# Nanobody replacements against signal recognition particle 19 kDa protein

The target is the signal recognition particle 19 kDa protein from Caldisphaera.

Target sequence: MPKEDKYIIWPCYIDSAISKNNGRKISKGKAVLKPSIEEIINAAKKLGFNAVVEEKKYPRLWIDQTKRIVIPKVSKKRDLLIKISEEIIKARQKSK

Starting nanobody, numbered sequentially along the chain: QVQLVESGGGLVQPGGSLRLSCVASGFTSEFKGNNWFRQAPGKEREFVAGVYKVFDATYYADSVKGRFTVSRDDAKNTVYLQMNSLKPEDTGVYYCKRYDDSRGDFLWGQGTQVTVSS

A model of the two together, with the target as the first chain:
């Protein structure tokens, strides 16, 4: 699939424990602590998007076993990341 | 029962138009989004178009941009796919796909056949 049709979302993009210099893409106050890949894909699905989890194919290092989310470009990337973060926060609150 | 039912398919000549409907019933959560897919014989299902409540967004595969329009009627729990300037390459079974809170995953409709040929 052409990359220009989809966004790639790594968990660090919305992780409040990660600094912007280390990969966070939204403000700390909008982010969520240590989001799992399962939380991110479930949030994207609940928002109605056709999203999939992707593993990188055989790379040189084991850090490349990191999973990421592929999602349609339906908005500005930052706005989509904030919505996903908000859904994770809501899901965590319902489990109290 | 939670259901998605597509309709509006048929046989049409190249250059023609069809309007598909996807009627949803039994869903417990409000509309969040609907995704149209299609499948030609011997091929995998491919994404066609989507309409989403978040951002009031629509999204189209490159192969249908400018020819297809997705829309919704929330009062009727229905999503539409208006297909104009149809080509033989658009032939296939068209499915709608929507998240179902009760399953915790997406539900597929049964599909509606679209055939574009002389």
């Amino acid at each position: 699939m052409p990359k220009e049709d989809k966004y790639i979302i790594w968990p660090c993009y919305i992780d409040s424990a990660i600094s912007k210099n280390n990969g966070r893409k939204i403000s700390k106050g909008k982010a969520v602590l240590k989001p799992s890949i399962e939380e991110i894909i479930n949030a994207a699905k609940k928002l109605g998007f056709n999203a999939v989890v992707e593993e990188k194919k055989y790379p040189r290092l084991w850090i490349d076993q990191t999973k990421r989310i592929v999602i349609p470009k339906v908005s500005k990337k930052r706005d989509l990341l904030i919505k996903i973060s908000e859904e994770i926060i809501k899901a965590r609150q319902k489990s109290k | 029962q939670v259901q998605l039912v597509e309709s509006g398919g048929g046989l049409v000549q190249p250059g023609g138009s069809l309007r598909l409907s996807c009627v949803a019933s039994g869903f417990t959560s409000e509309f969040k989004g609907n995704n149209w897919f299609r499948q030609a014989p011997g091929k995998e299902r491919e994404f066609v178009a989507g309409v989403y409540k978040v951002f009031d967004a629509t999204y189209y595969a490159d192969s249908v941009k400018g020819r297809f329009t997705v829309s919704r009627d929330d009062a009727k729990n229905t999503v539409y796919l208006q297909m104009n300037s149809l080509k033989p390459e658009d032939t296939g079974v068209y499915y709608c796909k929507r998240y179902d809170d009760s399953r915790g995953d997406f539900l597929w409709g049964q599909g509606t056949q679209v055939t574009v040929s002389s």

All structures and binding effects here are computed estimates, and none has been tested experimentally.

## K32R/D101E/F106Y

The K32R/D101E/F106Y mutant gains predicted affinity over the starting design and becomes the reference. In CDR1, K32 only grazes the target, whereas R32 lies against target L47 and forms a salt bridge with E87. In CDR3, Y106 keeps the phenylalanine's contact with target K45 and adds hydrogen bonds to the backbone of F49 and A51. E101, also in CDR3, gives up the aspartate's faint contact with target K46. The new hydroxyl at 106 plausibly helps, but the replacements arrive together and none can take the credit.

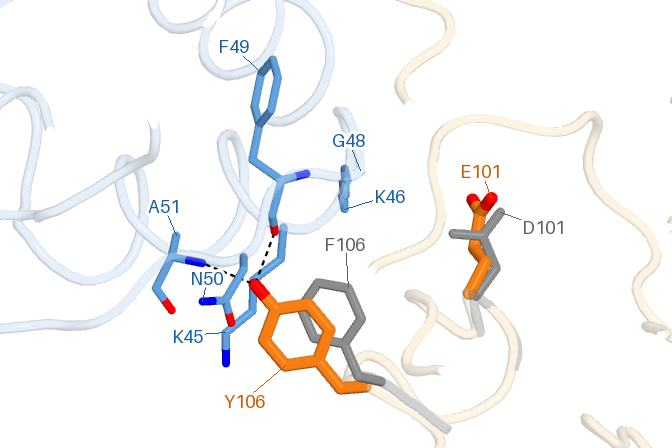
F106Y and D101E near target K45, K46, F49 and A51, with old side chains gray, new ones orange and target residues blue. Throughout, dashed lines are the polar contacts of just the one model drawn; the text counts only contacts that most of the models share.

## F55L

Against the target, the F55L form is predicted to perform better than the reference, and it takes over that role. In CDR2, leucine keeps the phenylalanine's packing on target S75, D79, L80 and K83, giving up only V74. Elsewhere, binder N35 gains a hydrogen bond to the target N50 backbone and framework F47 reaches target P72, while binder Y59 loses its bond to the D5 backbone. A smaller hydrophobic side chain may let the neighboring surfaces settle together more closely.

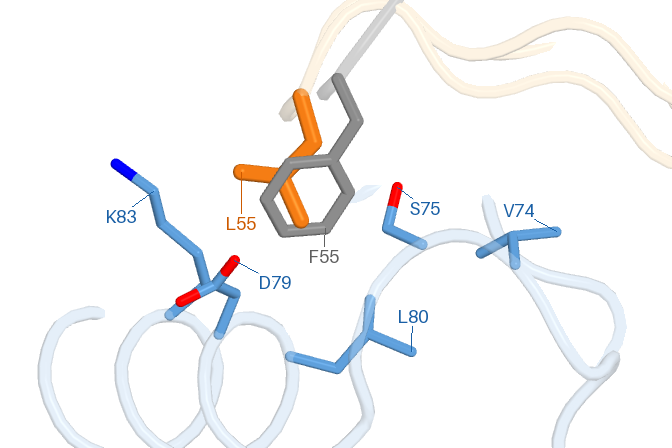
F55L beside target V74, S75, D79, L80 and K83.

## T58R/Y59H

In the T58R/Y59H mutant, the modeled hold on the target is weaker, so the reference stands. CDR2 position 58 just brushes target V74 as either residue. Y59 lies against target M1, D5 and P72 and hydrogen-bonds to D5. The shorter histidine bonds to the backbone of D5 and K73, and trades M1 for K73 and V74. Binder F47 also leaves target N50. With so much contact retained, the cause of the loss is unclear.

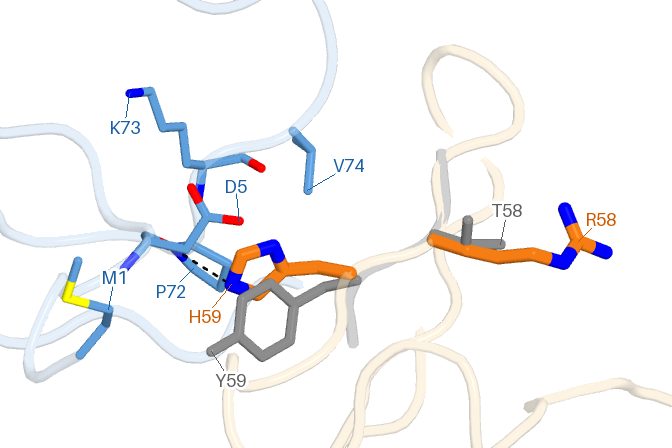
Y59H and T58R near target M1, D5, P72, K73 and V74.

## N35D/Y52K/Y99R

Grafting N35D/Y52K/Y99R onto the reference greatly loosens its predicted grip, and the mutant is dropped. No reliable bound arrangement emerges. In the reference, CDR1 N35 hydrogen-bonds to the backbone of target G48 and N50, CDR2 Y52 covers G48 and F49, and CDR3 Y99 rests on K45 and K46. Aspartate lacks the amide's hydrogen-bond donor, lysine brings charge to a nonpolar patch, and arginine faces like charges. Any of these could contribute.

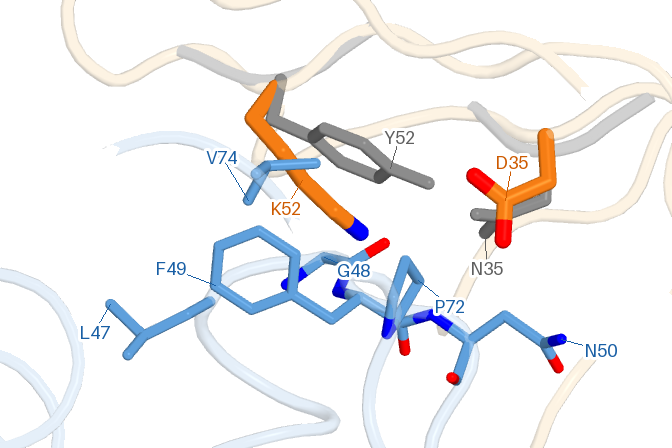
Y52K and N35D laid onto the reference pose, near target G48, F49 and N50.

## Y52V/Y99T/Y106M

Y52V/Y99T/Y106M is a large loss for predicted binding and is not kept. V52 still touches target G48 and F49, but T99 contacts G48 in place of K45 and K46. M106 finds no lasting contact, forfeiting the tyrosine's packing and backbone hydrogen bonds. Binder N35 also loses target N50. Broad aromatic rings probably cover this stretch better than smaller or more flexible side chains.

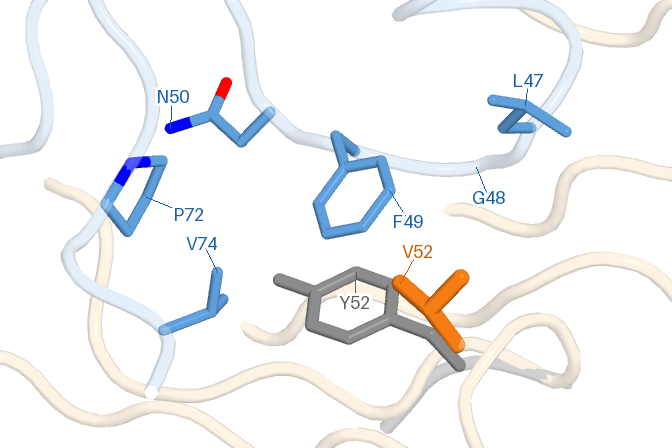
Y52V beside target L47, G48, F49 and N50.

## Y59L/K97V

Carrying Y59L/K97V, the binder is expected to attach far less firmly, and the reference is retained. L59 lies on target P72, K73 and V74 but has no hydroxyl to bond with D5. In CDR3, valine cannot reproduce the hydrogen bond from K97 to target N50. Binder N35 loses its bond to N50 too, and F47 leaves N50 and P72, suggesting that the contacts around N50 support one another.

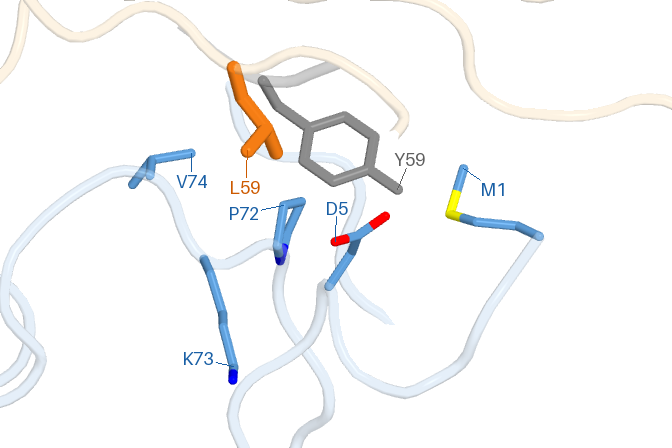
Y59L near target M1, D5, P72, K73 and V74.

## N34M/D105E

The N34M/D105E mutant shows a predicted affinity gain and is the new reference. In CDR1, M34 grazes target G48, where asparagine had no persistent contact. In CDR3, the salt bridge from D105 to target K45 disappears, and E105 has no regular partner. The contacts at these positions do not explain the gain. It may be indirect, since binder Y59 now packs on target V74 and binder E101 on K46.

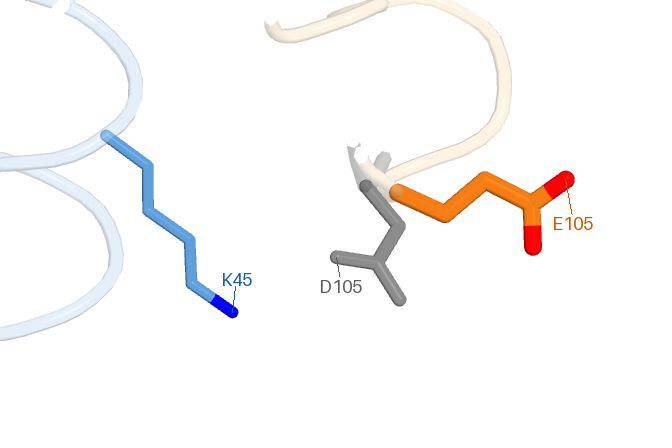
D105E beside target K45.

## Y52H/Y59A/Y99L

The Y52H/Y59A/Y99L form performs far worse than the reference in the prediction and is set aside. H52 keeps target F49 and hydrogen-bonds to the G48 backbone. A59 retains only target P72, losing D5 and V74, and L99 holds K45 but not K46. Binder F47 also withdraws from target M1 and N50. The new hydrogen bond apparently cannot make up for the surface lost with the tyrosines.

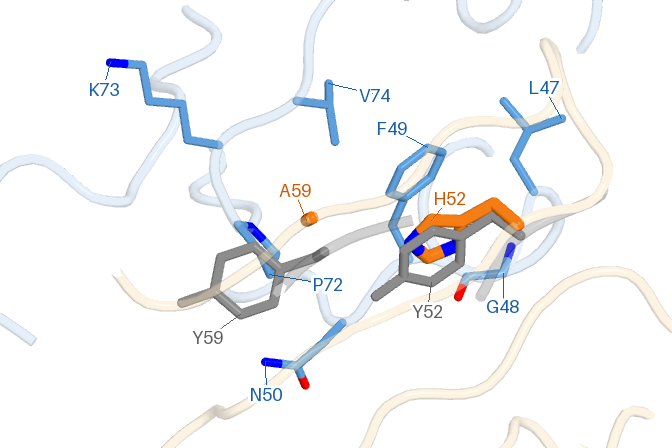
Y59A and Y52H near target G48, F49, P72 and V74.

## G33K/Y52W

With G33K/Y52W, the predicted hold is much weaker, leaving the reference in place. The model finds no dependable binding position. G33 in CDR1 skims target L47 and G48, next to where binder Y52 sits. Adding a long side chain and enlarging the ring may crowd this close approach, although their effects cannot be separated.

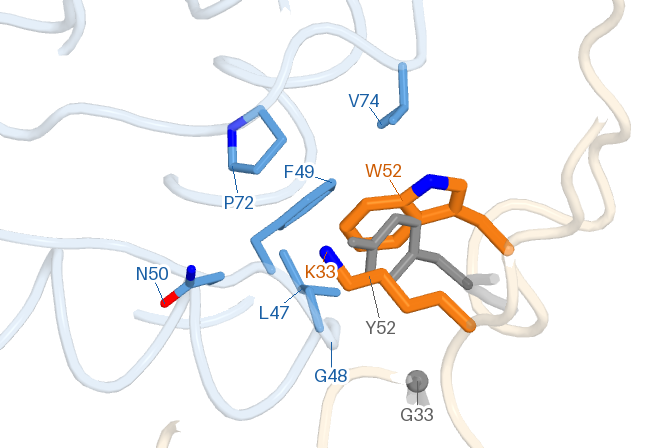
Y52W and G33K near target L47, G48 and F49.

## N35G/Y59D

Adding N35G/Y59D sharply loosens the computed grip, so neither replacement is carried forward. Glycine removes the amide that bonded to the backbone of target G48 and N50. D59 keeps target P72 and V74 but loses D5, whose negative charge may repel it. Binder F47 loses M1, N50 and P72, and new packing by binder Y52 on P72 and Y106 on N50 does not compensate.

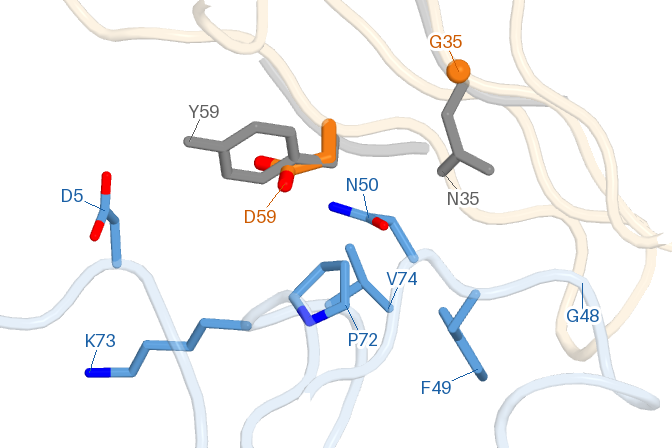
Y59D and N35G near target D5, G48, N50, P72 and V74.

## Y52W/Y99S

Y52W/Y99S is a major predicted loss for binding and is discarded. Again the complex cannot be placed with confidence. Tryptophan may be too bulky over target G48 and F49, while serine is probably too short to cover K45 and K46. Both mutants containing W52 fare badly, but each carries another replacement.

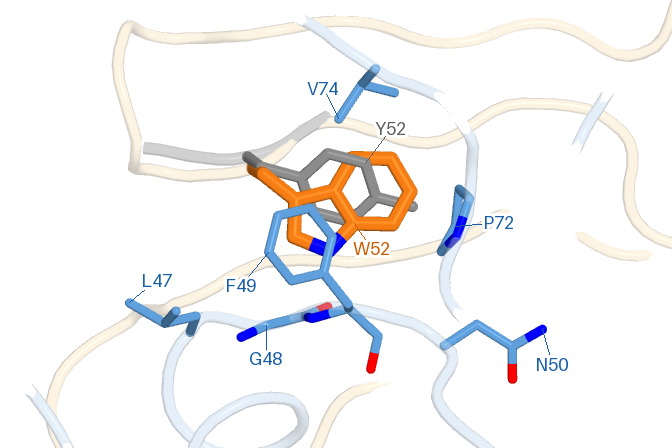
Y52W laid onto the reference pose, beside target G48, F49 and N50.

## N35Q/L55Y/Y99E

With N35Q/L55Y/Y99E, the binder is predicted to attach much less firmly, and the reference stays. There is no trustworthy complex to inspect. Glutamine may overshoot the target backbone that N35 bonds to, and Y55 restores a ring where leucine did better than phenylalanine. E99 complements target K45 and K46 in charge but gives up the flat surface that lay against them.

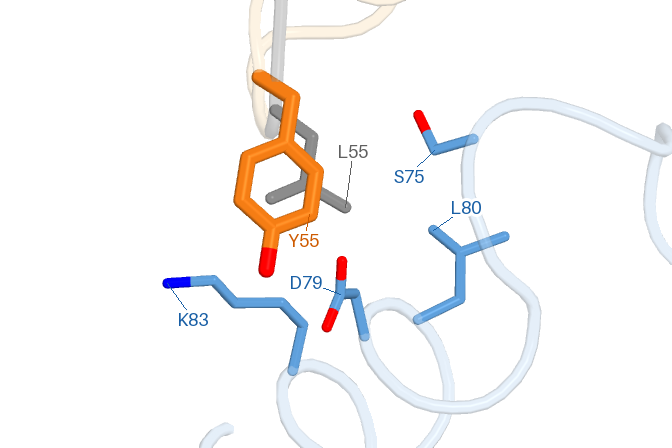
L55Y laid onto the reference pose, beside target S75, D79, L80 and K83.

## R32K

The R32K reversion gives about the same predicted affinity, and the reference keeps R32. Lysine still packs on target L47 but loses K46 and the salt bridge with E87. It also avoids the arginine's close approach to positively charged target K90, so these effects may cancel. This suggests that K32R contributed little to the first mutant's gain.

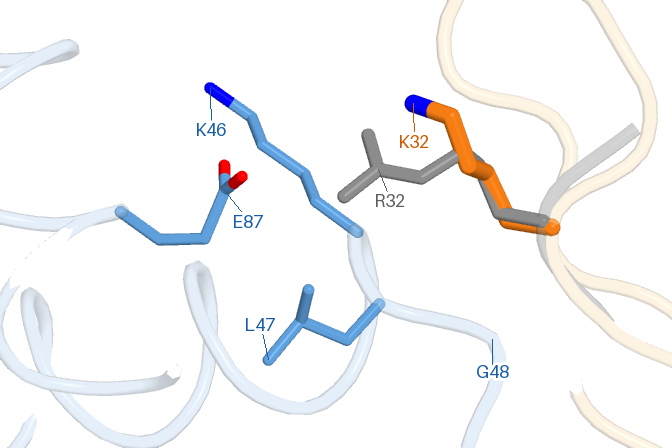
R32K near target K46, L47, G48 and E87.

## G33A/Y99N

Against the target, G33A/Y99N is computed to do far worse than the reference and is not adopted. Its binding position is unresolved. Even a methyl group may be awkward where G33 passes target L47 and G48, and asparagine offers little surface for the hydrocarbon stems of target K45 and K46. Either replacement could be responsible.

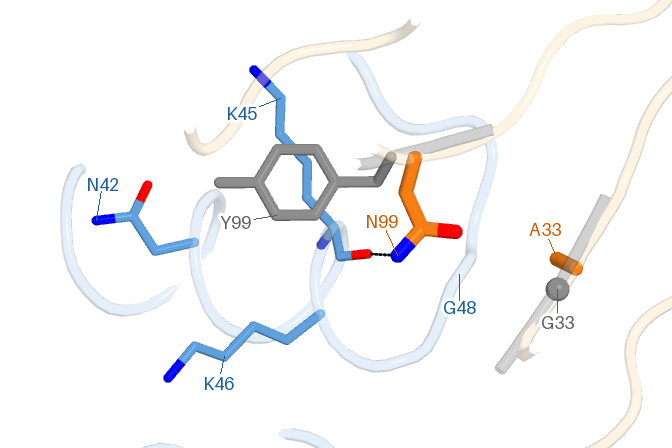
Y99N and G33A near target N42, K45, K46 and G48.

## Y59I

In the Y59I mutant, the predicted hold is weaker, and tyrosine stays. Isoleucine packs on target F49, P72, K73 and V74 but loses both packing and the hydrogen bond at D5. Binder F47 leaves target M1 and N50, and L55 leaves S75. Because this replacement stands alone, it directly supports tyrosine here. Its long ring and terminal hydroxyl probably bridge P72 and D5 better than any alternative tried.

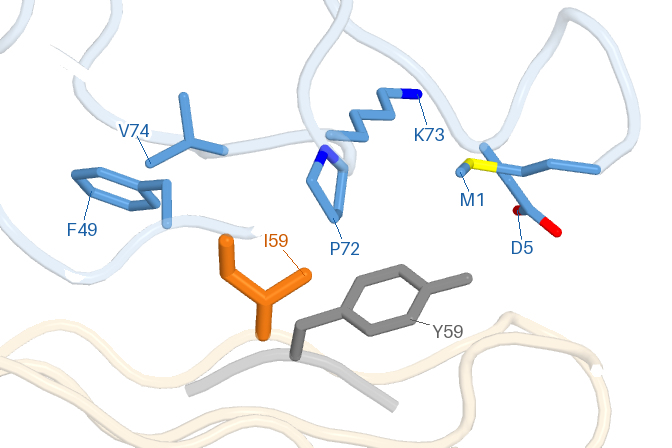
Y59I near target D5, F49, P72, K73 and V74.

## G33H/N35D/E101R

Introducing G33H/N35D/E101R severely weakens the modeled grip, and the reference is unchanged. No credible bound arrangement is found. Histidine adds bulk near target L47 and G48, and aspartate again removes the donor at position 35. In the reference, E101 forms a salt bridge with target K46, so arginine would be expected to turn attraction into repulsion. Their individual costs are unknown.

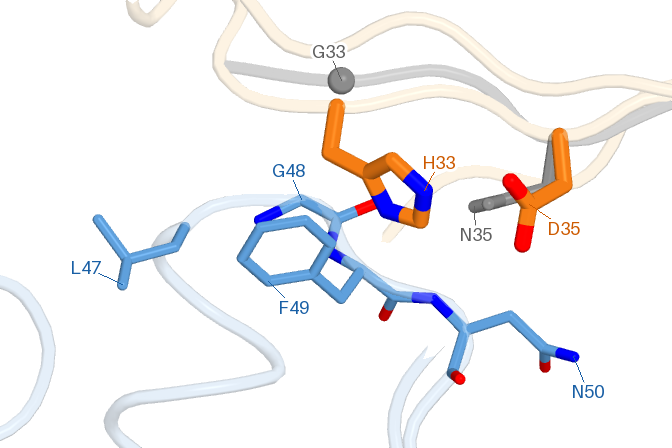
N35D and G33H laid onto the reference pose, near target L47, G48, F49 and N50.

## The resulting design and what the target favors

The best design carries K32R/N34M/F55L/D101E/D105E/F106Y. It has a confidently modeled interface and is predicted to bind far better than the starting nanobody.

Final sequence: QVQLVESGGGLVQPGGSLRLSCVASGFTSEFRGMNWFRQAPGKEREFVAGVYKVLDATYYADSVKGRFTVSRDDAKNTVYLQMNSLKPEDTGVYYCKRYDESRGEYLWGQGTQVTVSS

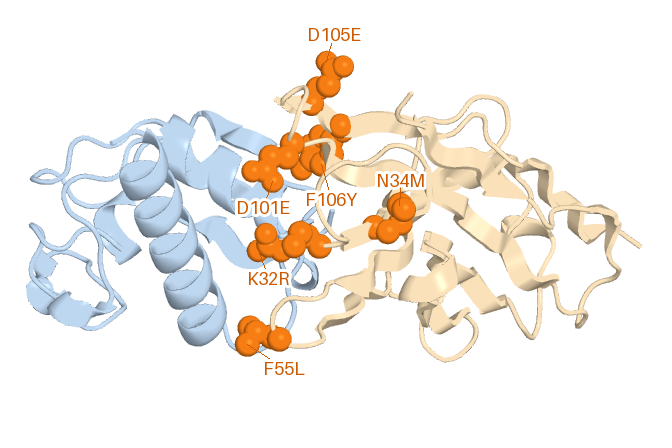
The final complex, with the target pale blue, the binder pale orange and side chains that differ from the start as orange spheres.

The predictions favor a binder that covers the target's helix end and loop from K45 to A51 with tyrosines and well-placed hydrogen-bond donors. Binder Y99 lies on K45 and K46, Y52 on G48 and F49, and Y106 on K45 with bonds to the loop backbone. Binder N35 and K97 supply further hydrogen bonds around target N50, against which framework F37 and F47 pack. Evidence for these positions comes from combined replacements and modeled contacts, so their individual importance is uncertain.

The clearest preferences are in CDR2: leucine over phenylalanine at 55, against target L80 and K83, and tyrosine at 59, spanning target D5, P72 and V74. Salt bridges seem less decisive. Position 32 accepts lysine or arginine, and the bridge from 105 is dispensable alongside N34M, though an acid at 101 suits target K46.

The predictions argue against adding a side chain at binder G33, changing the N35 amide, removing the K97 donor or replacing the tyrosines at 52, 59, 99 and 106. Every mutant that does so is predicted to bind less well.